The target, a VOC domain-containing protein: MSVQIQLVIVPVSDVDRAKDFYTGIGFHADHDASPFENMRYVQLTPPGSACSIAIGHNITEAEPGSLNYILAVVEDVAEARRALVAAGVDATEVADEGWGLFTHFADPDGNKWAYQQLQNYTPADPG

The starting minibinder, 79 residues long: MTAEELKEKIRQDPYIEDEDKASLLALVDEGKASLEDIFKAVEYHEDYMSNPPEGPYRDHVYRNARFFLRLQIKYLAKQ

Predicted starting complex, target first:
Amino acid sequence: MSVQIQLVIVPVSDVDRAKDFYTGIGFHADHDASPFENMRYVQLTPPGSACSIAIGHNITEAEPGSLNYILAVVEDVAEARRALVAAGVDATEVADEGWGLFTHFADPDGNKWAYQQLQNYTPADPG
Amino acid sequence: MTAEELKEKIRQDPYIEDEDKASLLALVDEGKASLEDIFKAVEYHEDYMSNPPEGPYRDHVYRNARFFLRLQIKYLAKQ
């Protein structure tokens, strides 16, 4: 049996501000719908990811900014950090934390993210 | 649209899974959520499913669309 993470809700207080943040760091806005007066659903997918996030209004009971944290793998974390900084994101200096290189950042509500580059990662064959 | 007309539309919808059809039909029968709001949920789902993106994201889009429909059903059940 396999398990794949399909979607994570990221709780935010201002959907337009959050949408601008995530699209500004390269996520694709797949869907943005408001079927009811008090509901909005925005689905965003990082490039190359099989997992999406959703931000919105009235889609979760979690407090805005309460995620601590989401970890995503990137091919080149120094390049990814440079792109984050260029987009105005306060991303930490790339640090070697023993099992990879890391940069950390937060969205405008304080939801925390880390991007990780795996050391000597080879996806097919260790030998 | 009458309740019975909406129920027939739900029964015949080609995209909604049977479990979700049962939930939507129950919402119509309970009479608490407006028929217009239930119809909007069905229409949003139909629009989303009828033109899925090509290529490797297609199953991903379908699963997320179904998740969003279930969020709408949950919202409507609280009315």

The site is a stretch of the target's strands bordered by loops. The strands offer nonpolar Leu7 and Ile9, the rings of His31 and Tyr41, and polar Gln43 and Ser52, while one loop presents a hydrophobic patch of Pro35, Phe36 and Met39. The binder meets this surface with helices 3 and 4.

Every structure and outcome here comes from comparing computed models, and nothing is measured. Each design makes substitutions in the best binder so far, which we call the baseline.

## Positions 60 and 64

On helix 4, the binder's His60 contacts target Gln6, Ala50, Cys51 and Ser52, and its Asn64 hydrogen-bonds to target Gln6, Gln43 and Ser52. Does His60→Phe/Asn64→Asp strengthen predicted binding?

No, predicted binding stays about the same, and we keep the starting baseline. Phe60 rests against target Thr45 and Ala50, while Asp64 still bonds to target Gln6 and Gln43. New packing may offset the lost bonds to target Ser52.

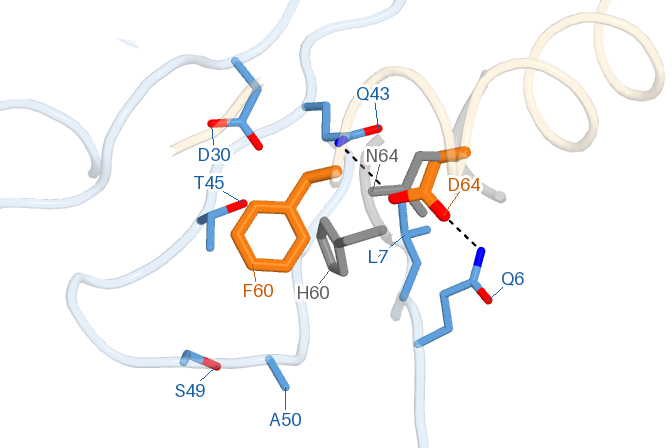
His60→Phe/Asn64→Asp, with old side chains in gray, new ones in orange, and target residues including Gln6, Gln43, Thr45 and Ala50 in blue. Dashes in these pictures mark polar contacts in a single prediction; the text counts only contacts that most of the models share.

## Position 72

Further along helix 4, Gln72 lies against target Pro35, Phe36 and Met39. Can you tell me whether Gln72→Met compromises modelled binding?

It doesn't; predicted binding is far stronger, and this design becomes the baseline. Met72 touches the same residues, so the likely gain is chemical: a flexible, nonpolar chain suits this greasy patch better than an amide that must shed water to sit there.

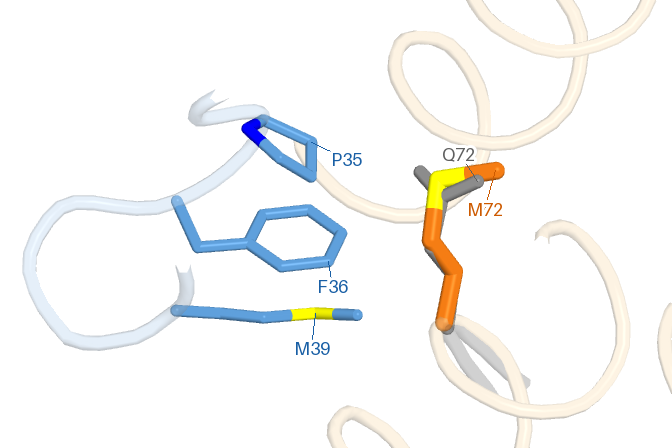
Gln72→Met beside target Pro35, Phe36 and Met39.

## Positions 48 and 72

Tyr48, on helix 3, leans on target His31 and hydrogen-bonds to target Gln43, while the binder's Met72 covers the hydrophobic patch. Would you kindly tell me whether Tyr48→His/Met72→Glu improves predicted affinity?

No, predicted affinity drops. His48 bonds to target His31, and Glu72 stays on the patch. A carboxylate against nonpolar groups is a plausible cost, though we cannot separate the two substitutions.

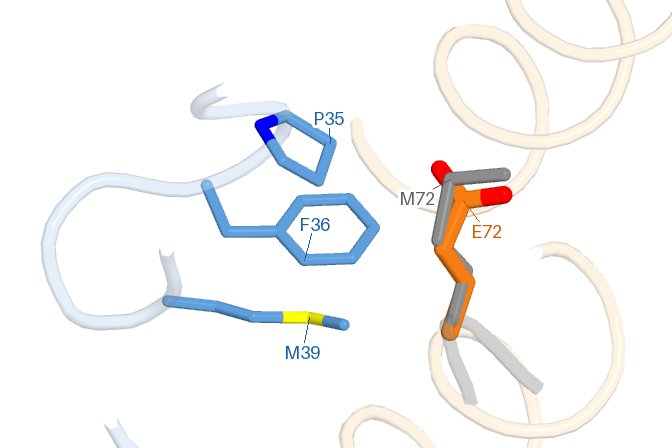
Met72→Glu beside target Pro35, Phe36 and Met39.

## Arginine at 72

Take the binder's Met72 by itself, still against target Pro35, Phe36 and Met39. Does Met72→Arg strengthen computed binding?

No, computed binding gets weaker, so methionine stays. Arg72 reaches the same partners, but its charged tip probably suits them poorly. Notice that touching the same residues need not mean matching their chemistry.

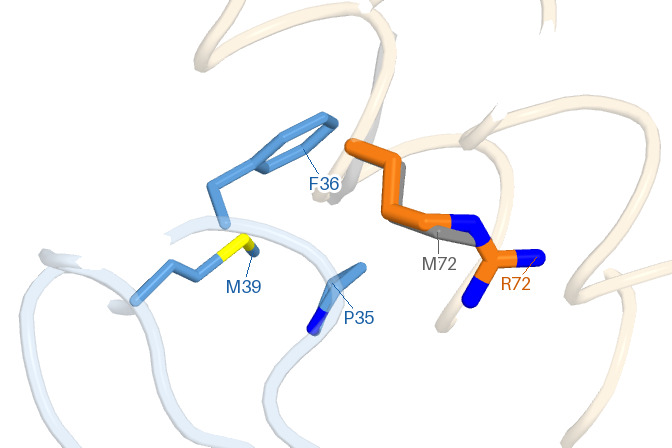
Met72→Arg with target Pro35, Phe36 and Met39.

## Position 71

Leu71, on helix 4, sits against target Tyr41 and Ile59. Does Leu71→Phe compromise predicted binding?

Yes, binding is predicted to suffer, and leucine stays. Phe71 keeps those partners and adds target Leu7 and Ile9, but the binder's Tyr48 and His60 lose bonds to target Gln43 and Ser52, respectively. The larger ring may nudge the rest of the interface out of place.

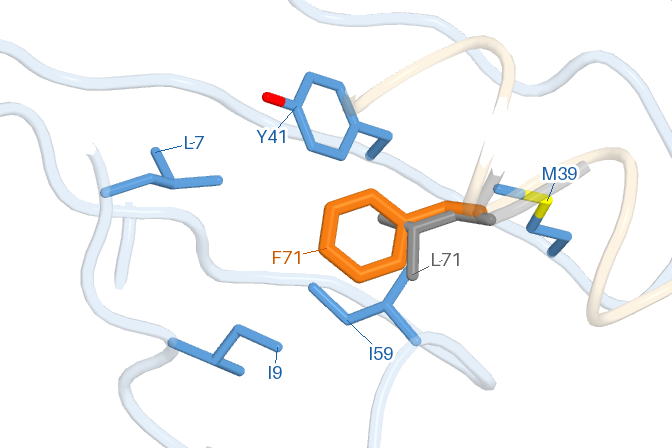
Leu71→Phe among target Leu7, Ile9, Met39, Tyr41 and Ile59.

## Position 37

Asp37, on helix 3, touches target Phe36. Could you tell me whether Asp37→Ile improves expected affinity?

No, expected affinity falls, and we keep aspartate. Ile37 still touches target Phe36, while the binder's Tyr75 loses contact with target Asn38. A nonpolar residue looks like a natural partner for that ring, and the contacts do not clearly explain the loss.

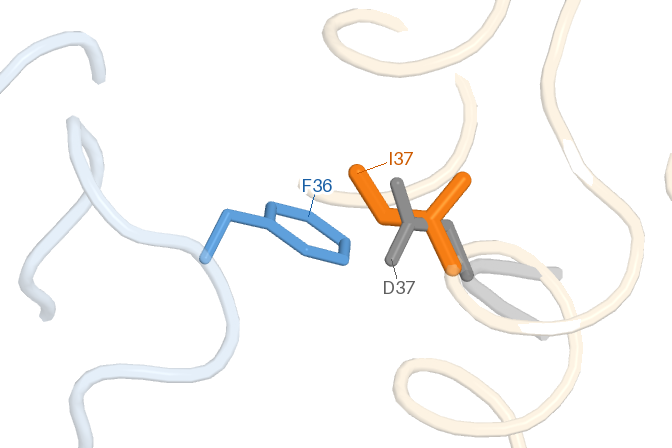
Asp37→Ile next to target Phe36.

## Positions 61 and 68

On helix 4, Val61 only grazes target Gln43, while Phe68 nestles among target His31, Ala33, Pro35, Met39 and Tyr41. Does Val61→Ile/Phe68→Pro strengthen modelled binding?

No, modelled binding gets far weaker. Ile61 reaches target Asp30, but Pro68 retains only target Tyr41. Proline removes a broad aromatic surface and tends to disrupt helices, which makes it the likelier cause, although neither substitution is tested alone.

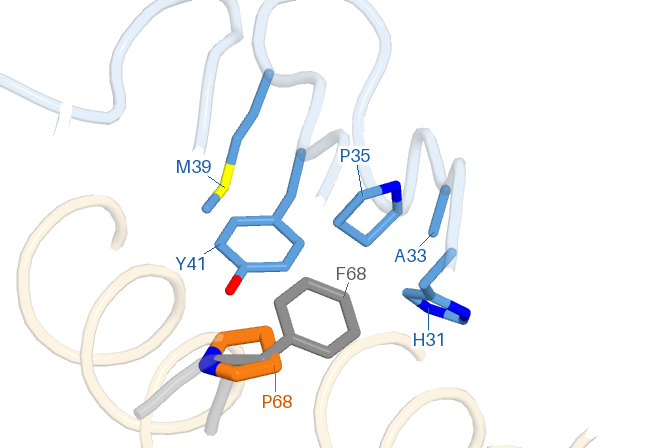
Phe68→Pro with target His31, Ala33, Pro35, Met39 and Tyr41.

## Valine at 72

The baseline's Met72 spans target Pro35, Phe36 and Met39. Would you say Met72→Val compromises predicted binding?

Yes, predicted binding is compromised, and the baseline stands. Val72 touches target Phe36 and Met39 but misses Pro35, and the binder's Phe68 loses target His31. In this setting, reach seems to matter as well as nonpolar character.

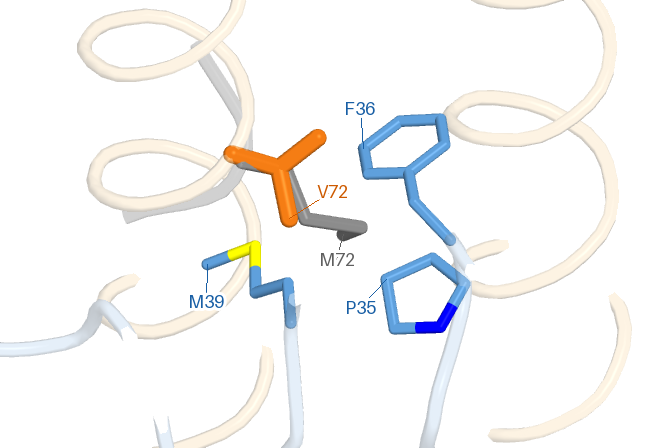
Met72→Val beside target Pro35, Phe36 and Met39.

## Position 56

Pro56, in the binder's loop between helices 3 and 4, just brushes target Ser49. May I ask whether Pro56→Met improves computed affinity?

No, computed affinity is steady, so proline remains. Met56 finds target Thr45, while the binder's His60 loses its bond to the backbone of target Ala50. The two effects may roughly cancel.

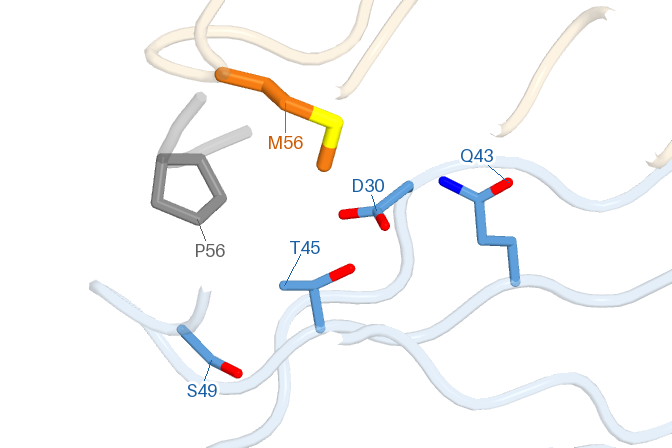
Pro56→Met near target Asp30, Gln43, Thr45 and Ser49.

## Position 69

Leu69 belongs to helix 4 but makes no lasting contact with the target. Does Leu69→Phe strengthen predicted binding?

Yes, predicted binding strengthens, and Phe69 joins Met72 in the baseline. The new ring has no consistent target partner either. Elsewhere, the binder's Pro56 and Tyr57 settle against target His28, and its Tyr48 switches its hydrogen bond from target Gln43 to His31. The effect is presumably indirect, perhaps through the binder's own packing.

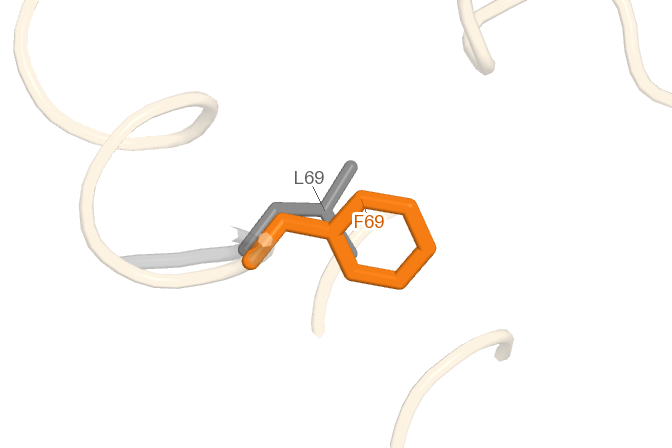
Leu69→Phe, with no target residue near enough to draw.

## Positions 48 and 64

The binder's Tyr48 now bonds to target His31, and its Asn64 to target Gln6 and Gln43. Does Tyr48→Glu/Asn64→Arg compromise modelled binding?

Yes, modelled binding is severely compromised. Glu48 still bonds to target His31, and Arg64 bonds to target Ser52 and the backbones of Gln6 and Ala50. However, the binder's Pro56, Tyr57 and His60 each lose an interaction. Arginine's bulk may displace that region, but either new charge could contribute.

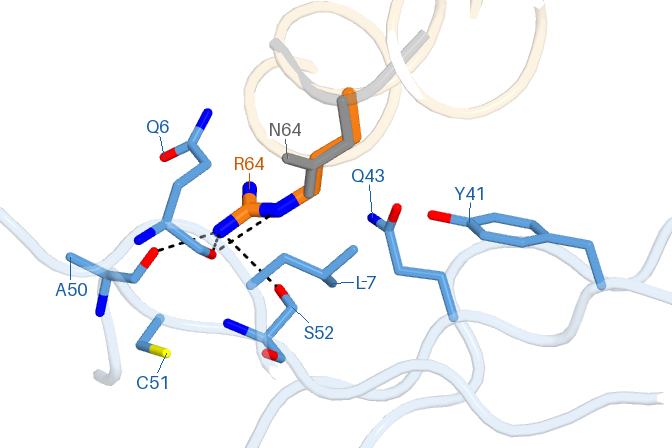
Asn64→Arg among target residues including Gln6, Gln43, Ala50 and Ser52.

## Asparagine at 48

Consider the binder's Tyr48 alone, resting on target His31 and hydrogen-bonding to it. Would you be good enough to say whether Tyr48→Asn improves predicted affinity?

No, predicted affinity holds about level, and tyrosine stays. Asn48 scarcely reaches target His31, which suggests that the large ring here is dispensable.

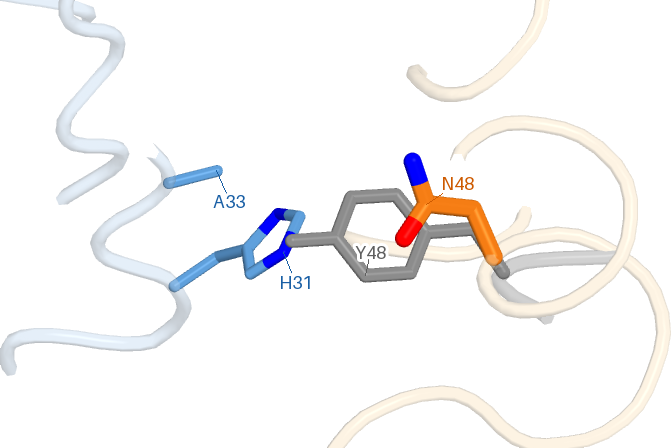
Tyr48→Asn near target His31 and Ala33.

## Positions 67 and 75

On helix 4, Phe67 covers target Leu7, Ile9 and Tyr41, and Tyr75 meets target Phe36, Asn38 and Met39. Does Phe67→Gly/Tyr75→Met strengthen computed binding?

No, computed binding weakens. Met75 contacts target Phe36, Met39 and Asn58, but Gly67 has no stable partner. Glycine gives up hydrophobic packing and loosens helices, a plausible explanation, though we cannot exclude a cost at position 75.

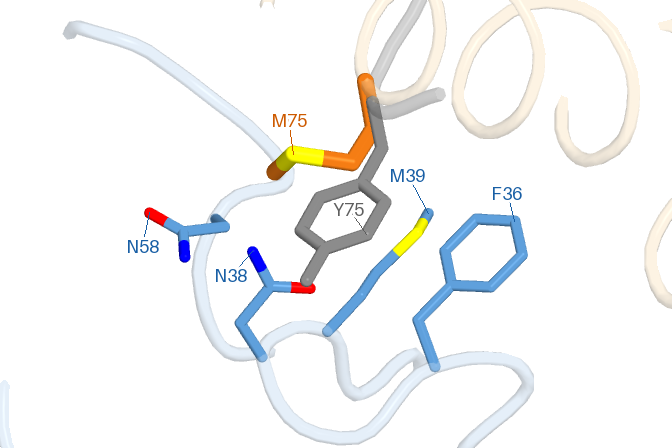
Tyr75→Met with target Phe36, Asn38, Met39 and Asn58.

## Serine at 56

In the present baseline, the binder's Pro56 rests on target His28. Can you tell me if Pro56→Ser compromises expected binding?

Yes, binding is expected to be far weaker. Ser56 makes no lasting contact, and the binder's Tyr57 also leaves target His28. Proline's rigid ring may hold this loop in place. Methionine's earlier tolerance comes in a baseline lacking that contact, and with packing of its own.

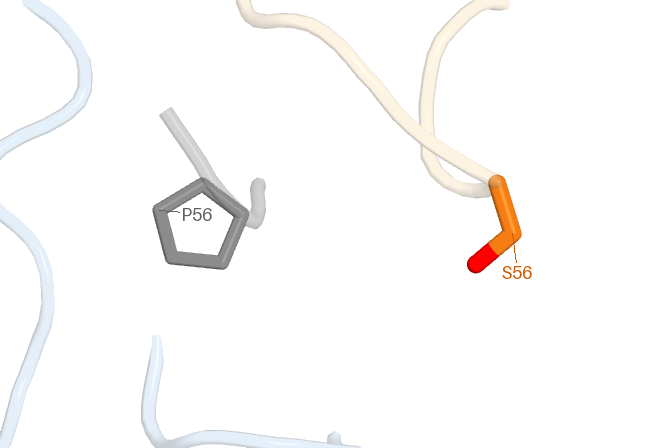
Pro56→Ser, with the old binder laid onto the new pose and no target residue close enough to draw.

## Positions 40 and 64

Lys40, on helix 3, only skims target Pro35 and Phe36, while the binder's Asn64 bonds to target Gln6 and Gln43. Might you tell me whether Lys40→Tyr/Asn64→Leu improves modelled affinity?

No, modelled affinity drops sharply. Tyr40 lies against target Pro35. Leu64 touches target Gln6, Leu7 and Gln43, but its side chain cannot hydrogen-bond. Stranding those glutamines is a likely penalty, although tyrosine's share is unknown.

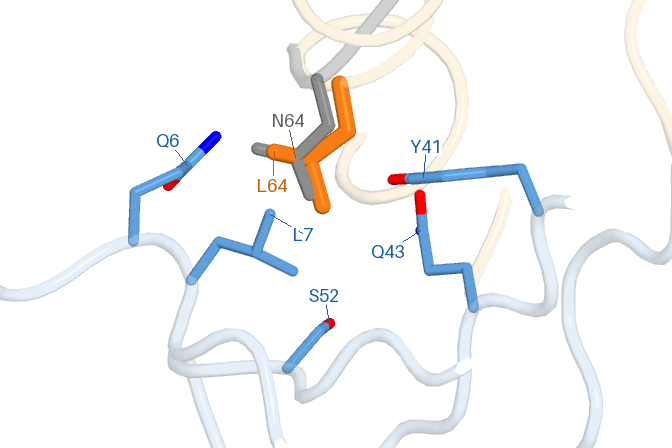
Asn64→Leu among target Gln6, Leu7, Tyr41, Gln43 and Ser52.

## Positions 40 and 72

The binder's Lys40 still hovers at the edge of target Pro35 and Phe36, and its Met72 covers both, along with target Met39. Does Lys40→His/Met72→Val strengthen predicted binding?

Yes, predicted binding is stronger, and both substitutions enter the baseline. Val72 retains only target Met39, but His40 lies against target Phe36 and bonds to the backbone of Pro35. The binder's Ala41 also reaches target Phe36, and its Tyr44 bonds to the backbone of target Ser34.

Recall that valine alone does worse in an earlier baseline without the binder's Phe69. Perhaps the smaller side chain now lets helix 3 approach the patch, but the gain belongs to the pair.

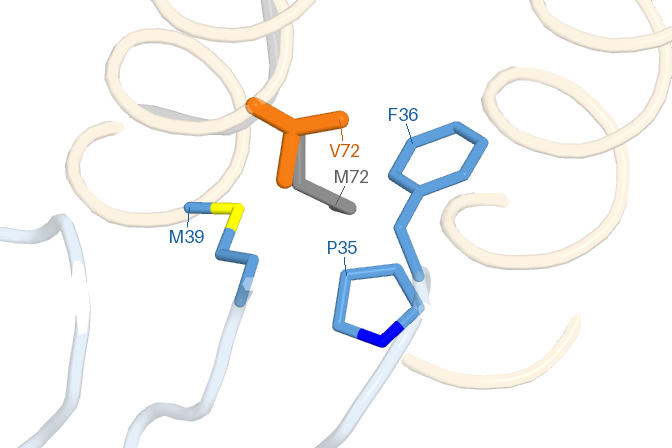
Met72→Val with target Pro35, Phe36 and Met39.

## Histidine at 56

The new baseline keeps its Pro56 against target His28. Does Pro56→His compromise computed binding?

Yes, computed binding suffers greatly. His56 finds no steady partner, the binder's Tyr57 loses its bond to the backbone of target Gly48, and its Pro53 and Val61 leave target His31. These losses suggest that the whole loop shifts.

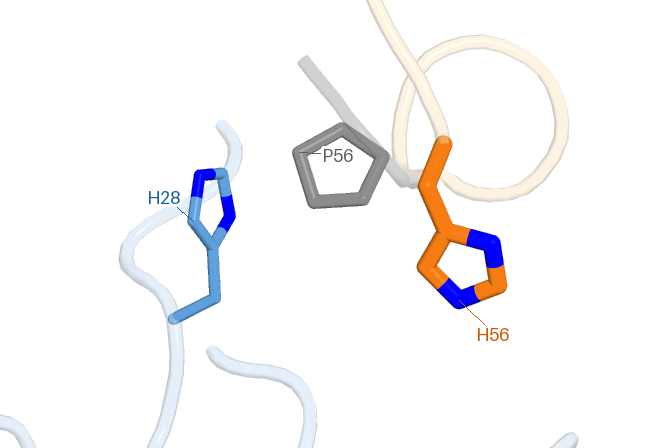
Pro56→His near target His28.

## Glutamate at 56

Start again from the binder's Pro56, resting on target His28. Would you please tell me whether Pro56→Glu improves predicted affinity?

No, predicted affinity declines, and proline stays. Glu56 does not hold on to the target, and the binder's Tyr57 again loses its bond to target Gly48. The loop seems to give up its rigidity with no side-chain contact at 56 in return.

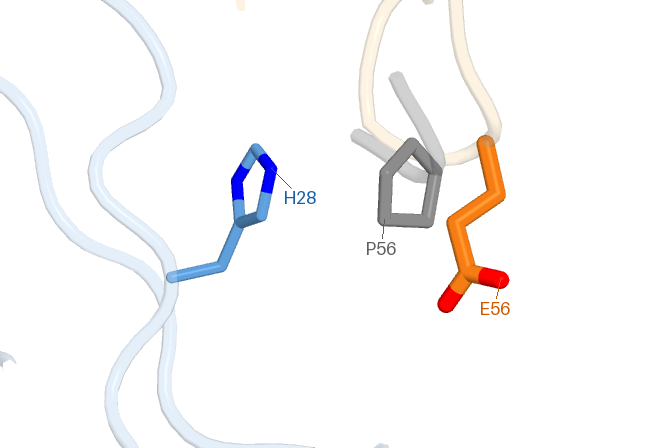
Pro56→Glu near target His28.

## What the target asks of a binder

The best design carries Lys40→His/Leu69→Phe/Gln72→Val. It is predicted to bind far better than the start, with a confidently modelled interface.

Its sequence: MTAEELKEKIRQDPYIEDEDKASLLALVDEGKASLEDIFHAVEYHEDYMSNPPEGPYRDHVYRNARFFFRLVIKYLAKQ

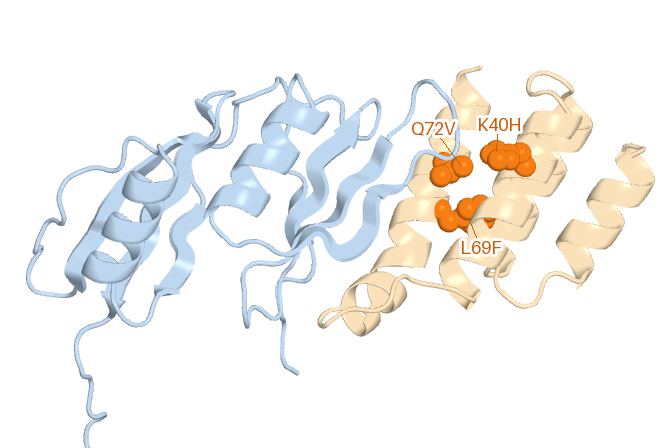
The whole final complex, with the target in pale blue, the binder in pale orange, and side chains that differ from the start as orange spheres.

The predictions favor a hydrophobic face on helix 4, with Phe67 over target Leu7 and Ile9, Phe68 against target Ala33, Pro35 and Tyr41, and Leu71, in preference to phenylalanine, beside target Ile59. At binder position 64, they favor a small hydrogen-bonding side chain facing target Gln6 and Gln43. The evidence for positions 64, 67 and 68 comes only from paired substitutions.

For the target's Pro35, Phe36 and Met39, the models favor a nonpolar residue at binder position 72: either methionine or, better in the baseline tested, valine together with His40. They also favor Phe69 away from the interface and Pro56 in the loop that meets target His28. Binder position 37 does better with aspartate than isoleucine, while position 48 tolerates asparagine.

The predictions argue against charge at binder position 72 and against serine, histidine or glutamate at 56. With the caution due to paired substitutions, they also argue against leucine or arginine at 64, and against glycine or proline in place of the interface phenylalanines.